# Reading an antibody interface with XisI, mutant by mutant

The target was the bacterial XisI protein: MDKITEYKTIVSALVTEIAEMTPADEQAETQLIIDNERGHYLLFSVGWQQNRREYLPFVHIDIQPNGRVYIQHDGTDLKIALLLVEKGIPKQDIVLAFQAPHRRHLIGEFAVA

The starting antibody Fv, numbered sequentially along each chain, was: VH: QVQLQESGPGLVKPSETLSLTCTVSGFSVSRYVLHWVRQAPGKGLEWLGVILRNGKTYYNTPFTSRLTISVDTSKNQFSLKLSSVTAADTAVYYCARDDGFVIDHWGQGTLVTVSS VL: EIVLTQSPDFQSVTPKEKVTITCRASQSEISYVHWYQQKPDQSPKLLIKHTSELESGIPSRFSGSGSGTDFTLTINSLEAEDAATYYCQQRKLSIVTFGQGTKLEIK

Predicted starting complex, target first:
Amino acid sequence: MDKITEYKTIVSALVTEIAEMTPADEQAETQLIIDNERGHYLLFSVGWQQNRREYLPFVHIDIQPNGRVYIQHDGTDLKIALLLVEKGIPKQDIVLAFQAPHRRHLIGEFAVA
Amino acid sequence: QVQLQESGPGLVKPSETLSLTCTVSGFSVSRYVLHWVRQAPGKGLEWLGVILRNGKTYYNTPFTSRLTISVDTSKNQFSLKLSSVTAADTAVYYCARDDGFVIDHWGQGTLVTVSS
Amino acid sequence: EIVLTQSPDFQSVTPKEKVTITCRASQSEISYVHWYQQKPDQSPKLLIKHTSELESGIPSRFSGSGSGTDFTLTINSLEAEDAATYYCQQRKLSIVTFGQGTKLEIK
């Protein structure tokens, strides 16, 4: 199994577990969106909180052709980057993409691009 | 209001299977993550395992060969079976609800004694 | 496997004292701890979530802090009703670990 396929398996399993840990809300649905071919993994909260529209991604992870895992958004309390490391993705293959590229050197051992 | 209540035999013989049911109200078992935790007399909390909304289970390592957690959505219940019990399995058993981030509600607990 | 070690195991305390309980994670950093209070013959009760966020209805004398491997529960002015056992708890997704507990008794 090549590196990209292995990372897709790990990330897909992670976002599925997060979705299944998230309670089913009467007011908002958690939608899991996976594009394994292009390497996109998203969780959305979709619904209505009384009169306020709830529509936001709370997890967004991309696996790019360079073999690196980009965390575009982590709106959870789980610190997804650390969970990916524990599941076998080395820090040098993880990009904290929610940080501006010039600030990524401040985040220890994670990849900058 | 959210409530969880454990039920089952208070006395189980060694080598038999301990079987408990948690009946919940104020929420659906299909909408939450559900845990079993136990506490031996005078000891600390010991996490046993969890069942996710899709039915997938994770068990604490010492219990992987003996523990089964299951859900009955039609009865709004979930259950625990612990096989081949010994005196070391004597404890108060708690069921608990998880909101996806933290265990936020606990049952009252039920004492199970393993004795001949 | 992560082990949470609390300190102290037991402490005899006087009302109005400041009390500090620590929780240390073995081997690796963790994102958060949660704190539970268990009074004698009662179920555990969620006290602090995500290290520092007080659960609704919990008195402001309770506070939590920490990061990495070291976390602290503080009771700034102890009341008699705070005599209980306190547990820290962490999770890695679905897997949960509790500390061994810290028992507080009133002198």
């Amino acid at each position: 199994m090549d590196k990209i396929t292995e990372y897709k398996t790990i990330v897909s399993a992670l976002v599925t577990e997060i979705a299944e840990m998230t309670p089913a809300d009467e007011q908002a649905e958690t939608q899991l969106i996976i594009d394994n071919e292009r390497g996109h993994y998203l969780l959305f909260s979709v619904g209505w909180q009384q009169n306020r529209r709830e529509y936001l991604p709370f997890v967004h992870i991309d696996i790019q052709p360079n073999g690196r895992v980009y965390i575009q958004h982590d709106g959870t309390d789980l610190k997804i980057a650390l969970l990916l490391v524990e599941k076998g993705i080395p820090k040098q293959d993880i990009v904290l993409a929610f940080q501006a590229p010039h600030r990524r050197h401040l985040i220890g051992e994670f990849a900058v691009a | 209001q959210v409530q969880l209540q454990e039920s089952g035999p208070g006395l189980v013989k060694p080598s038999e299977t301990l079987s408990l049911t948690c009946t919940v109200s104020g929420f659906s078992v299909s909408r939450y993550v559900l845990h079993w935790v136990r506490q031996a007399p005078g000891k600390g909390l010991e996490w046993l395992g969890v069942i996710l909304r899709n039915g997938k289970t994770y068990y604490n390592t010492p219990f992987t060969s003996r523990l089964t957690i299951s859900v009955d959505t039609s009865k709004n219940q979930f259950s625990l079976k612990l096989s081949s019990v010994t005196a070391a399995d004597t404890a108060v058993y708690y069921c608990a609800r998880d909101d996806g981030f933290v265990i936020d509600h606990w049952g009252q607990g039920t004492l199970v004694t393993v004795s001949s | 496997e992560i082990v949470l070690t609390q300190s102290p195991d037991f402490q005899s305390v006087t009302p109005k004292e400041k009390v500090t309980i620590t929780c240390r994670a073995s081997q690796s950093e963790i994102s958060y701890v949660h704190w539970y209070q268990q009074k004698p013959d009662q179920s555990p009760k969620l006290l602090i979530k995500h290290t520092s966020e007080l659960e609704s209805g919990i008195p402001s004398r309770f506070s939590g802090s920490g990061s990495g491997t070291d976390f602290t529960l503080t009771i700034n002015s102890l009341e008699a009703e705070d005599a209980a056992t306190y547990y820290c708890q962490q999770r890695k997704l679905s897997i949960v670990t509790f500390g061994q507990g810290t028992k507080l008794e009133i002198k």

Every structure and outcome here was a computed prediction, with nothing measured in a lab.

## 1. VH Arg31 to Tyr and VL His50 to Tyr

Changing VH Arg31 to Tyr and VL His50 to Tyr was predicted to be damaging. In CDR-H1, the arginine had bonded to target Ala24 through its backbone and formed a salt bridge with Glu26. In CDR-L2, the histidine had hydrogen-bonded to target Asp77. The mutant could not be placed reliably and neither change could be singled out, so the starting design remained the parent.

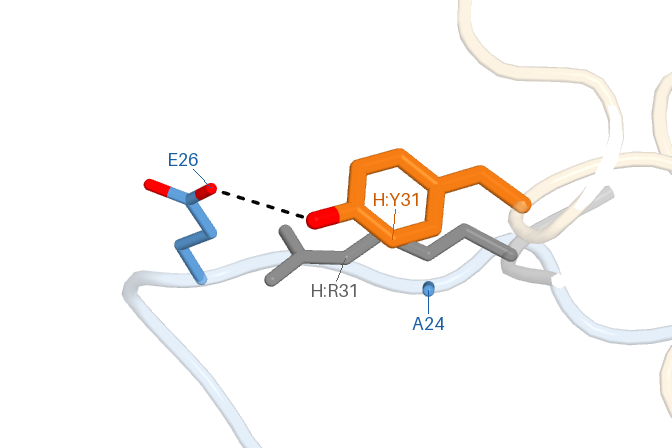
VH Arg31 to Tyr near target Ala24 and Glu26, with the old side chain gray, the new one orange and target residues blue. Dashes in these pictures mark polar contacts in a single prediction; the description keeps to bonds found in a majority of the models.

## 2. VL Arg91 to Tyr

With VL Arg91 changed to Tyr in CDR-L3, the antibody was predicted to bind better. Arginine had only grazed target Met21, whereas tyrosine packed against it. VH Phe101 also shifted from target Asp77 onto Met21 and Leu78, although VH Arg53 lost contacts with Glu20. An aromatic ring probably suited the nonpolar methionine better than a charged group did. This mutant became the parent.

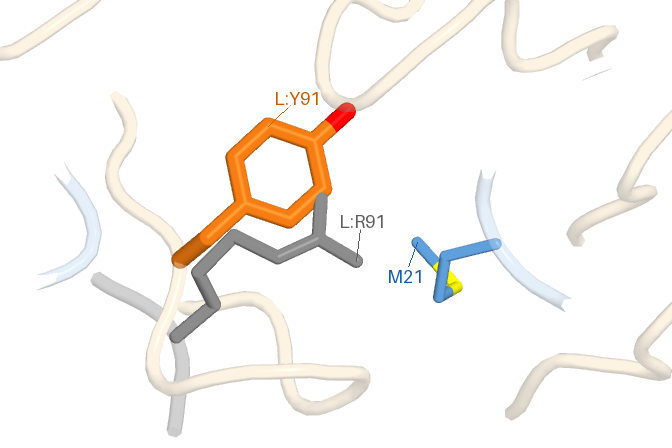
VL Arg91 to Tyr beside target Met21.

## 3. VH Arg31 to Lys

VH Arg31 to Lys was predicted to be tolerated, with no gain to carry forward. Lysine lost a hydrogen bond to target Ala24 but kept the packing and the bond between the two backbones, which needs no particular side chain.

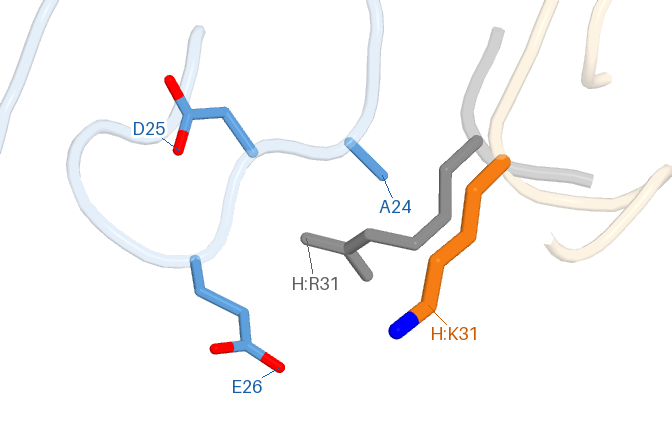
VH Arg31 to Lys with target Ala24, Asp25 and Glu26.

## 4. VL Leu93 to Lys

Changing VL Leu93 to Lys was predicted to be severely damaging. This CDR-L3 leucine had rested against Leu14, Glu17 and Leu83 on the target's helices. No dependable binding arrangement emerged for the mutant, perhaps because lysine brought a charge into a largely nonpolar patch. Leucine stayed.

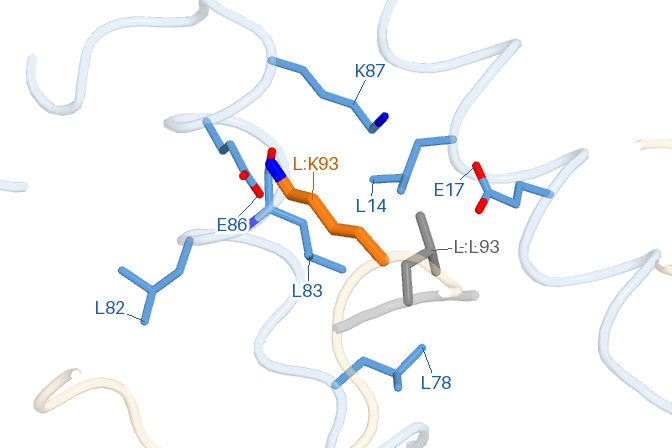
VL Leu93 to Lys, overlaid on the parent's pose, among target residues including Leu14, Glu17 and Leu83.

## 5. VL Tyr32 to Ser

VL Tyr32 to Ser, in CDR-L1, was predicted to be advantageous. Tyrosine had simply leaned on target Asp77, while serine kept that contact and added a hydrogen bond. Its short side chain apparently put a hydroxyl at a better distance from this loop residue. VL His50 also gained a hydrogen bond to Asp77, and VH Arg53 a backbone bond to target Glu20. Serine was carried forward.

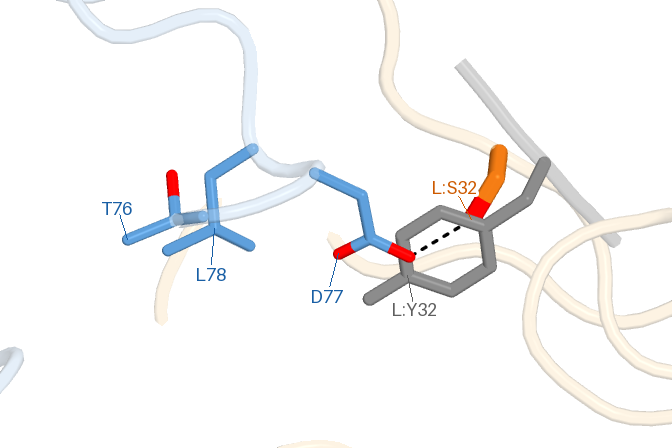
VL Tyr32 to Ser beside target Thr76, Asp77 and Leu78.

## 6. VH Arg31 to Ser and VL Tyr91 to Gln

The mutant combining VH Arg31 to Ser with VL Tyr91 to Gln was predicted to bind worse. Serine preserved the contacts with target Ala24, but glutamine hardly reached Met21, and VH Tyr58 lost its hydrogen bond to target Glu17. Losing the aromatic ring seemed the likelier cause, though the pairing left that unproven. Neither change was kept.

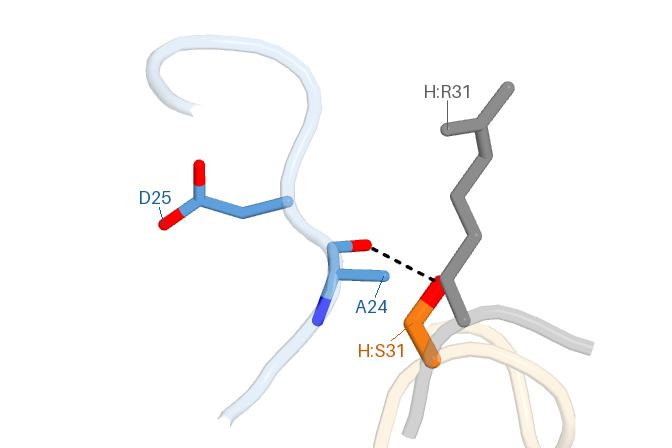
VH Arg31 to Ser near target Ala24 and Asp25.

## 7. VH Arg31 to Met

Changing VH Arg31 to Met left predicted binding about the same. Methionine retained the backbone-to-backbone bond with target Ala24 and lay against Ala24 and Asp25, suggesting that a positive charge was dispensable here. The parent was unchanged.

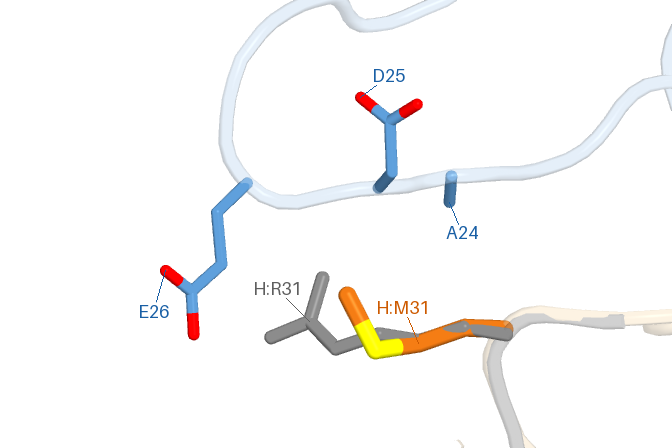
VH Arg31 to Met with target Ala24, Asp25 and Glu26.

## 8. VH Gly100 to His

VH Gly100 to His, in CDR-H3, was predicted to be damaging. Glycine had only brushed target Met21, Thr22 and Pro23, while histidine added packing and hydrogen bonds along that stretch. However, VH Arg31 and Arg53 lost their backbone-to-backbone bonds with target Ala24 and Glu20. The extra bulk may have won its contacts by displacing more useful ones, and glycine was retained.

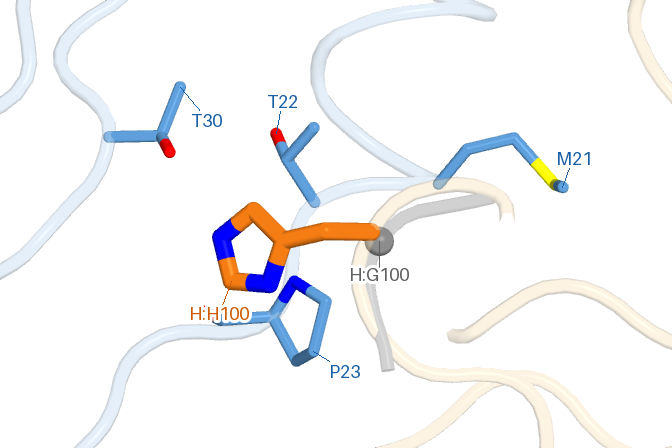
VH Gly100 to His near target Met21, Thr22, Pro23 and Thr30.

## 9. VH Phe101 to Leu

With VH Phe101 changed to Leu, the antibody was predicted to bind far worse. The CDR-H3 ring had spanned target Ile18, Met21 and Leu78, and leucine no longer reached Ile18. Elsewhere, VL Glu29 came close to the like-charged target Glu86. Being hydrophobic was apparently not enough without the ring's reach and shape, so phenylalanine stayed.

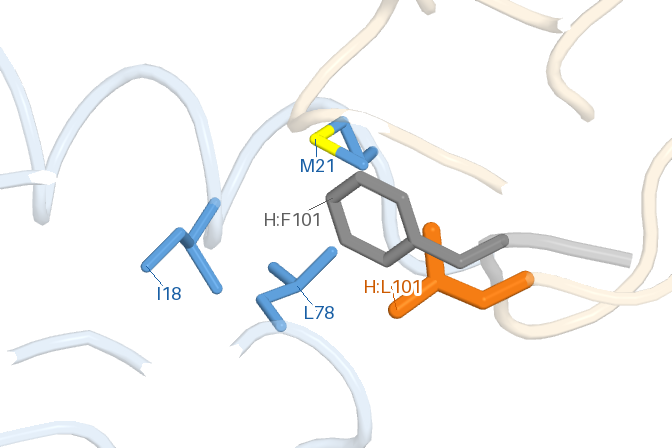
VH Phe101 to Leu among target Ile18, Met21 and Leu78.

## 10. VH Arg53 to Gly

VH Arg53 to Gly was predicted to be highly damaging and was dropped. The CDR-H2 arginine had hydrogen-bonded to the target backbone at Ala19, Glu20 and Thr22, and lain along Thr22, Pro23 and Ala24. The mutant's placement was uncertain. Removing the whole side chain probably cost packing, and glycine may also have loosened the antibody loop.

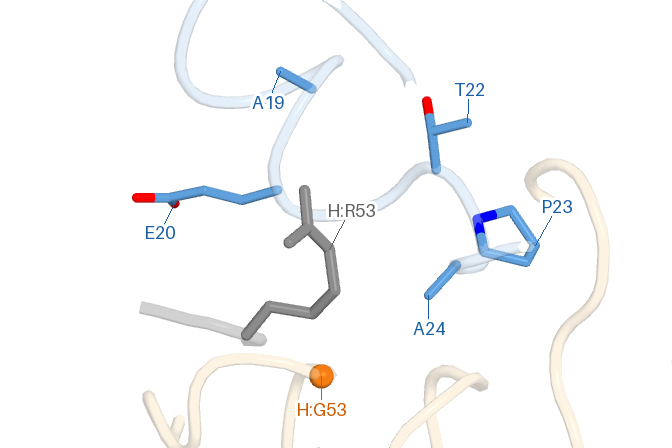
VH Arg53 to Gly with target Ala19, Glu20, Thr22, Pro23 and Ala24.

## 11. VH Arg31 to Ser and VH Val33 to Ala

Together, VH Arg31 to Ser and VH Val33 to Ala were predicted to be advantageous. Serine kept the hydrogen bonds to target Ala24 but not the packing, and alanine still touched Met21. VH Arg53 gained packing against target Glu20. A slimmer CDR-H1 may have let its neighbors settle closer, but neither change was tested alone. Both entered the parent.

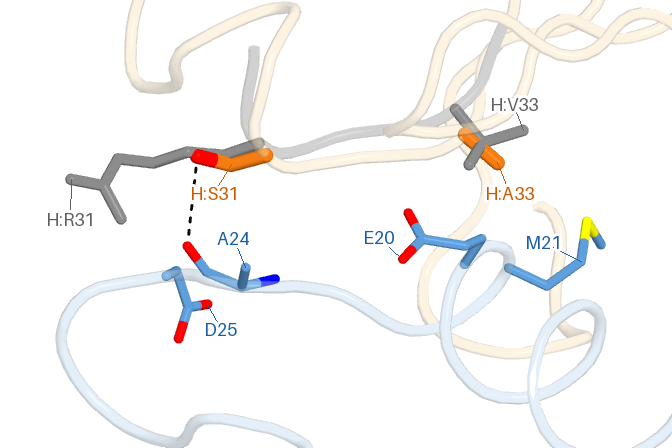
VH Arg31 to Ser and VH Val33 to Ala near target Glu20, Met21, Ala24 and Asp25.

## 12. VL Tyr91 to Arg

Reverting VL Tyr91 to Arg was predicted to be damaging. Arginine lay against target Leu78 instead of Met21, and VH Phe101 left target Ile18, Met21 and Leu78 for Thr76. This echoed mutant 2 in reverse, suggesting that tyrosine both covered the methionine and helped position the phenylalanine. Tyrosine was retained.

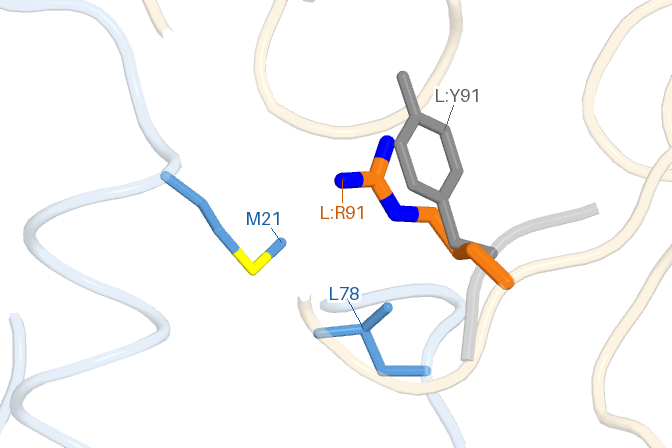
VL Tyr91 to Arg beside target Met21 and Leu78.

## 13. VL Ile30 to Phe

VL Ile30 to Phe, in CDR-L1, was predicted to be neutral. Isoleucine had made only glancing contact with target Lys79, whereas phenylalanine packed against Leu82 and Leu83. The contacts did not explain why this brought no benefit, and the change was not adopted.

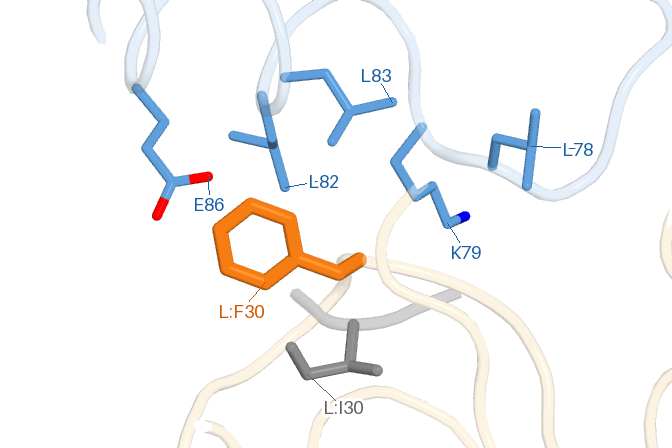
VL Ile30 to Phe near target residues including Lys79, Leu82 and Leu83.

## 14. VH Ala33 to Met and VL Ile30 to Glu

The mutant carrying VH Ala33 to Met and VL Ile30 to Glu was predicted to bind much worse and was set aside. It gave no trustworthy complex to inspect. Methionine may have crowded target Met21 where alanine had fitted, or glutamate may have been unwelcome near target Leu82, Leu83 and Glu86. The two effects could not be separated.

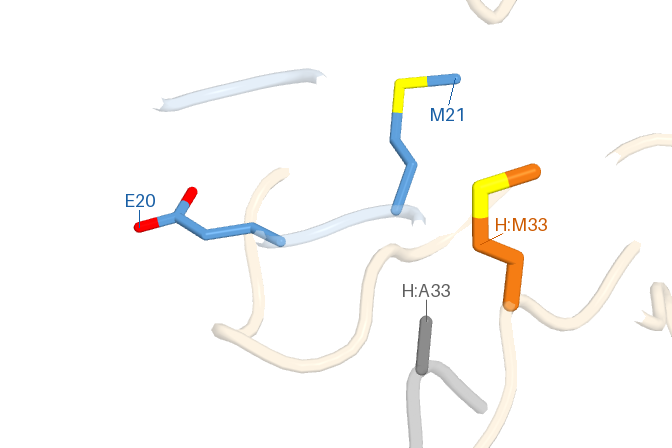
VH Ala33 to Met beside target Glu20 and Met21.

## 15. VH Arg53 to Leu and VH Asp99 to Leu

Pairing VH Arg53 to Leu with VH Asp99 to Leu was predicted to be tolerated. VH Leu53 gave up the salt bridge to target Glu20 and the bonds to Ala19 and Thr22, but kept its backbone bond to Glu20 and packing against Glu20 and Ala24. VH position 99 scarcely met target Pro23 either way. Compared with glycine in mutant 10, this suggested that bulk at VH position 53 mattered more than charge, although the second change could have compensated. The parent stood.

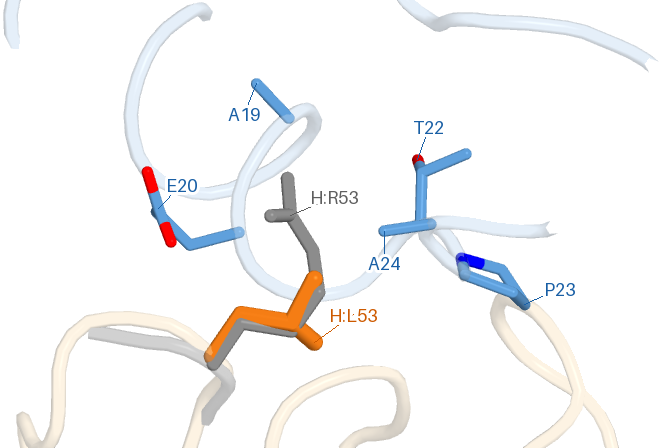
VH Arg53 to Leu with target Ala19, Glu20, Thr22, Pro23 and Ala24.

## 16. VL His50 to Arg

Changing VL His50 to Arg made little difference to predicted binding. Arginine still touched target Asp77 but lost the hydrogen bond, and no salt bridge appeared despite the opposite charges. The bond from VL Ser32 to that aspartate may have been sufficient. Histidine stayed.

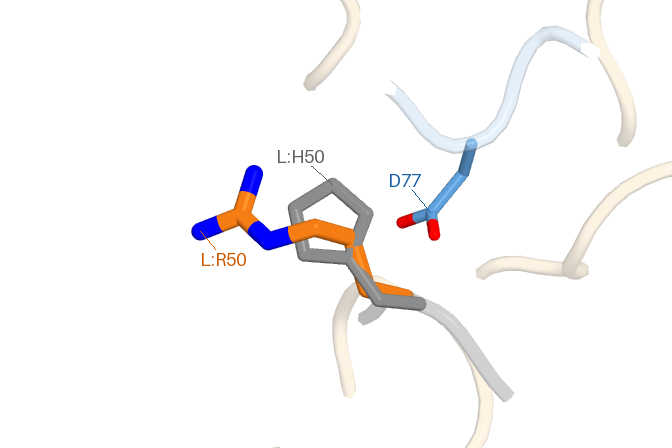
VL His50 to Arg beside target Asp77.

## 17. VH Leu52 to Asn

VH Leu52 to Asn, in CDR-H2, was predicted to be damaging. Leucine had covered target Glu20 and Met21. Asparagine gained a hydrogen bond to Glu20 but let go of Met21, while VH Arg53 lost its salt bridge and VH Asn54 its backbone bond to that glutamate. The new polar contact probably could not repay those losses, and leucine was kept.

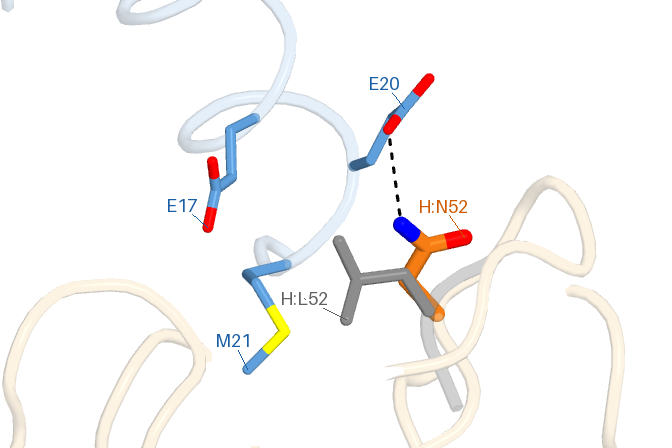
VH Leu52 to Asn near target Glu17, Glu20 and Met21.

## 18. VL Leu93 to Gly

With VL Leu93 changed to Gly, the antibody was predicted to bind worse. Leucine's packing against target Leu14 and Glu17 gave way to faint contact with Glu17 and Leu83, and VL Ser94 came off target Met21. Glycine probably left this helical patch uncovered, so the parent was retained.

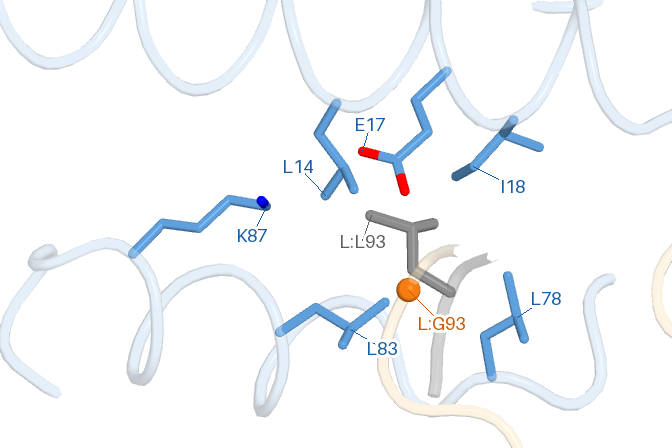
VL Leu93 to Gly among target residues including Leu14, Glu17 and Leu83.

## What XisI wants from a binder

The best design was mutant 11, which was predicted to bind far better than the start. It carried VH Arg31 to Ser, VH Val33 to Ala, VL Tyr32 to Ser and VL Arg91 to Tyr, and its interface was modelled with confidence.

Its sequence was: VH: QVQLQESGPGLVKPSETLSLTCTVSGFSVSSYALHWVRQAPGKGLEWLGVILRNGKTYYNTPFTSRLTISVDTSKNQFSLKLSSVTAADTAVYYCARDDGFVIDHWGQGTLVTVSS VL: EIVLTQSPDFQSVTPKEKVTITCRASQSEISSVHWYQQKPDQSPKLLIKHTSELESGIPSRFSGSGSGTDFTLTINSLEAEDAATYYCQQYKLSIVTFGQGTKLEIK

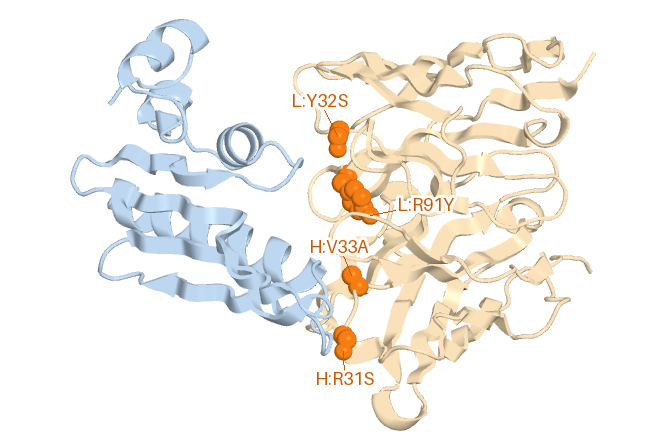
The final complex, with the target pale blue, the antibody pale orange and side chains that differ from the start as orange spheres.

The predictions favored nonpolar cover around target Met21: aromatic rings at VH 101 and VL 91, and leucine at VH 52. The VH 101 ring also needed to reach target Ile18 and Leu78, it seemed, while leucine at VL 93 suited the patch by target Leu14.

Around that core, they favored a small hydrogen-bonding residue at VL 32, facing target Asp77, and backbone bonds from VH 31 and VH 53 to target Ala24 and Glu20. VH 31 accepted several side chains, whereas VH 53 appeared to need some bulk. Glycine was preferred to histidine at VH 100, and a small residue seemed to suit VH 33, though that evidence came only from paired changes.

The changes to avoid were those that put charged or amide side chains on the nonpolar patches, shrank the VH 101 ring, or stripped VH 53 or VL 93 to glycine. Extra contacts were no guarantee of better predicted binding, especially when neighboring residues lost theirs.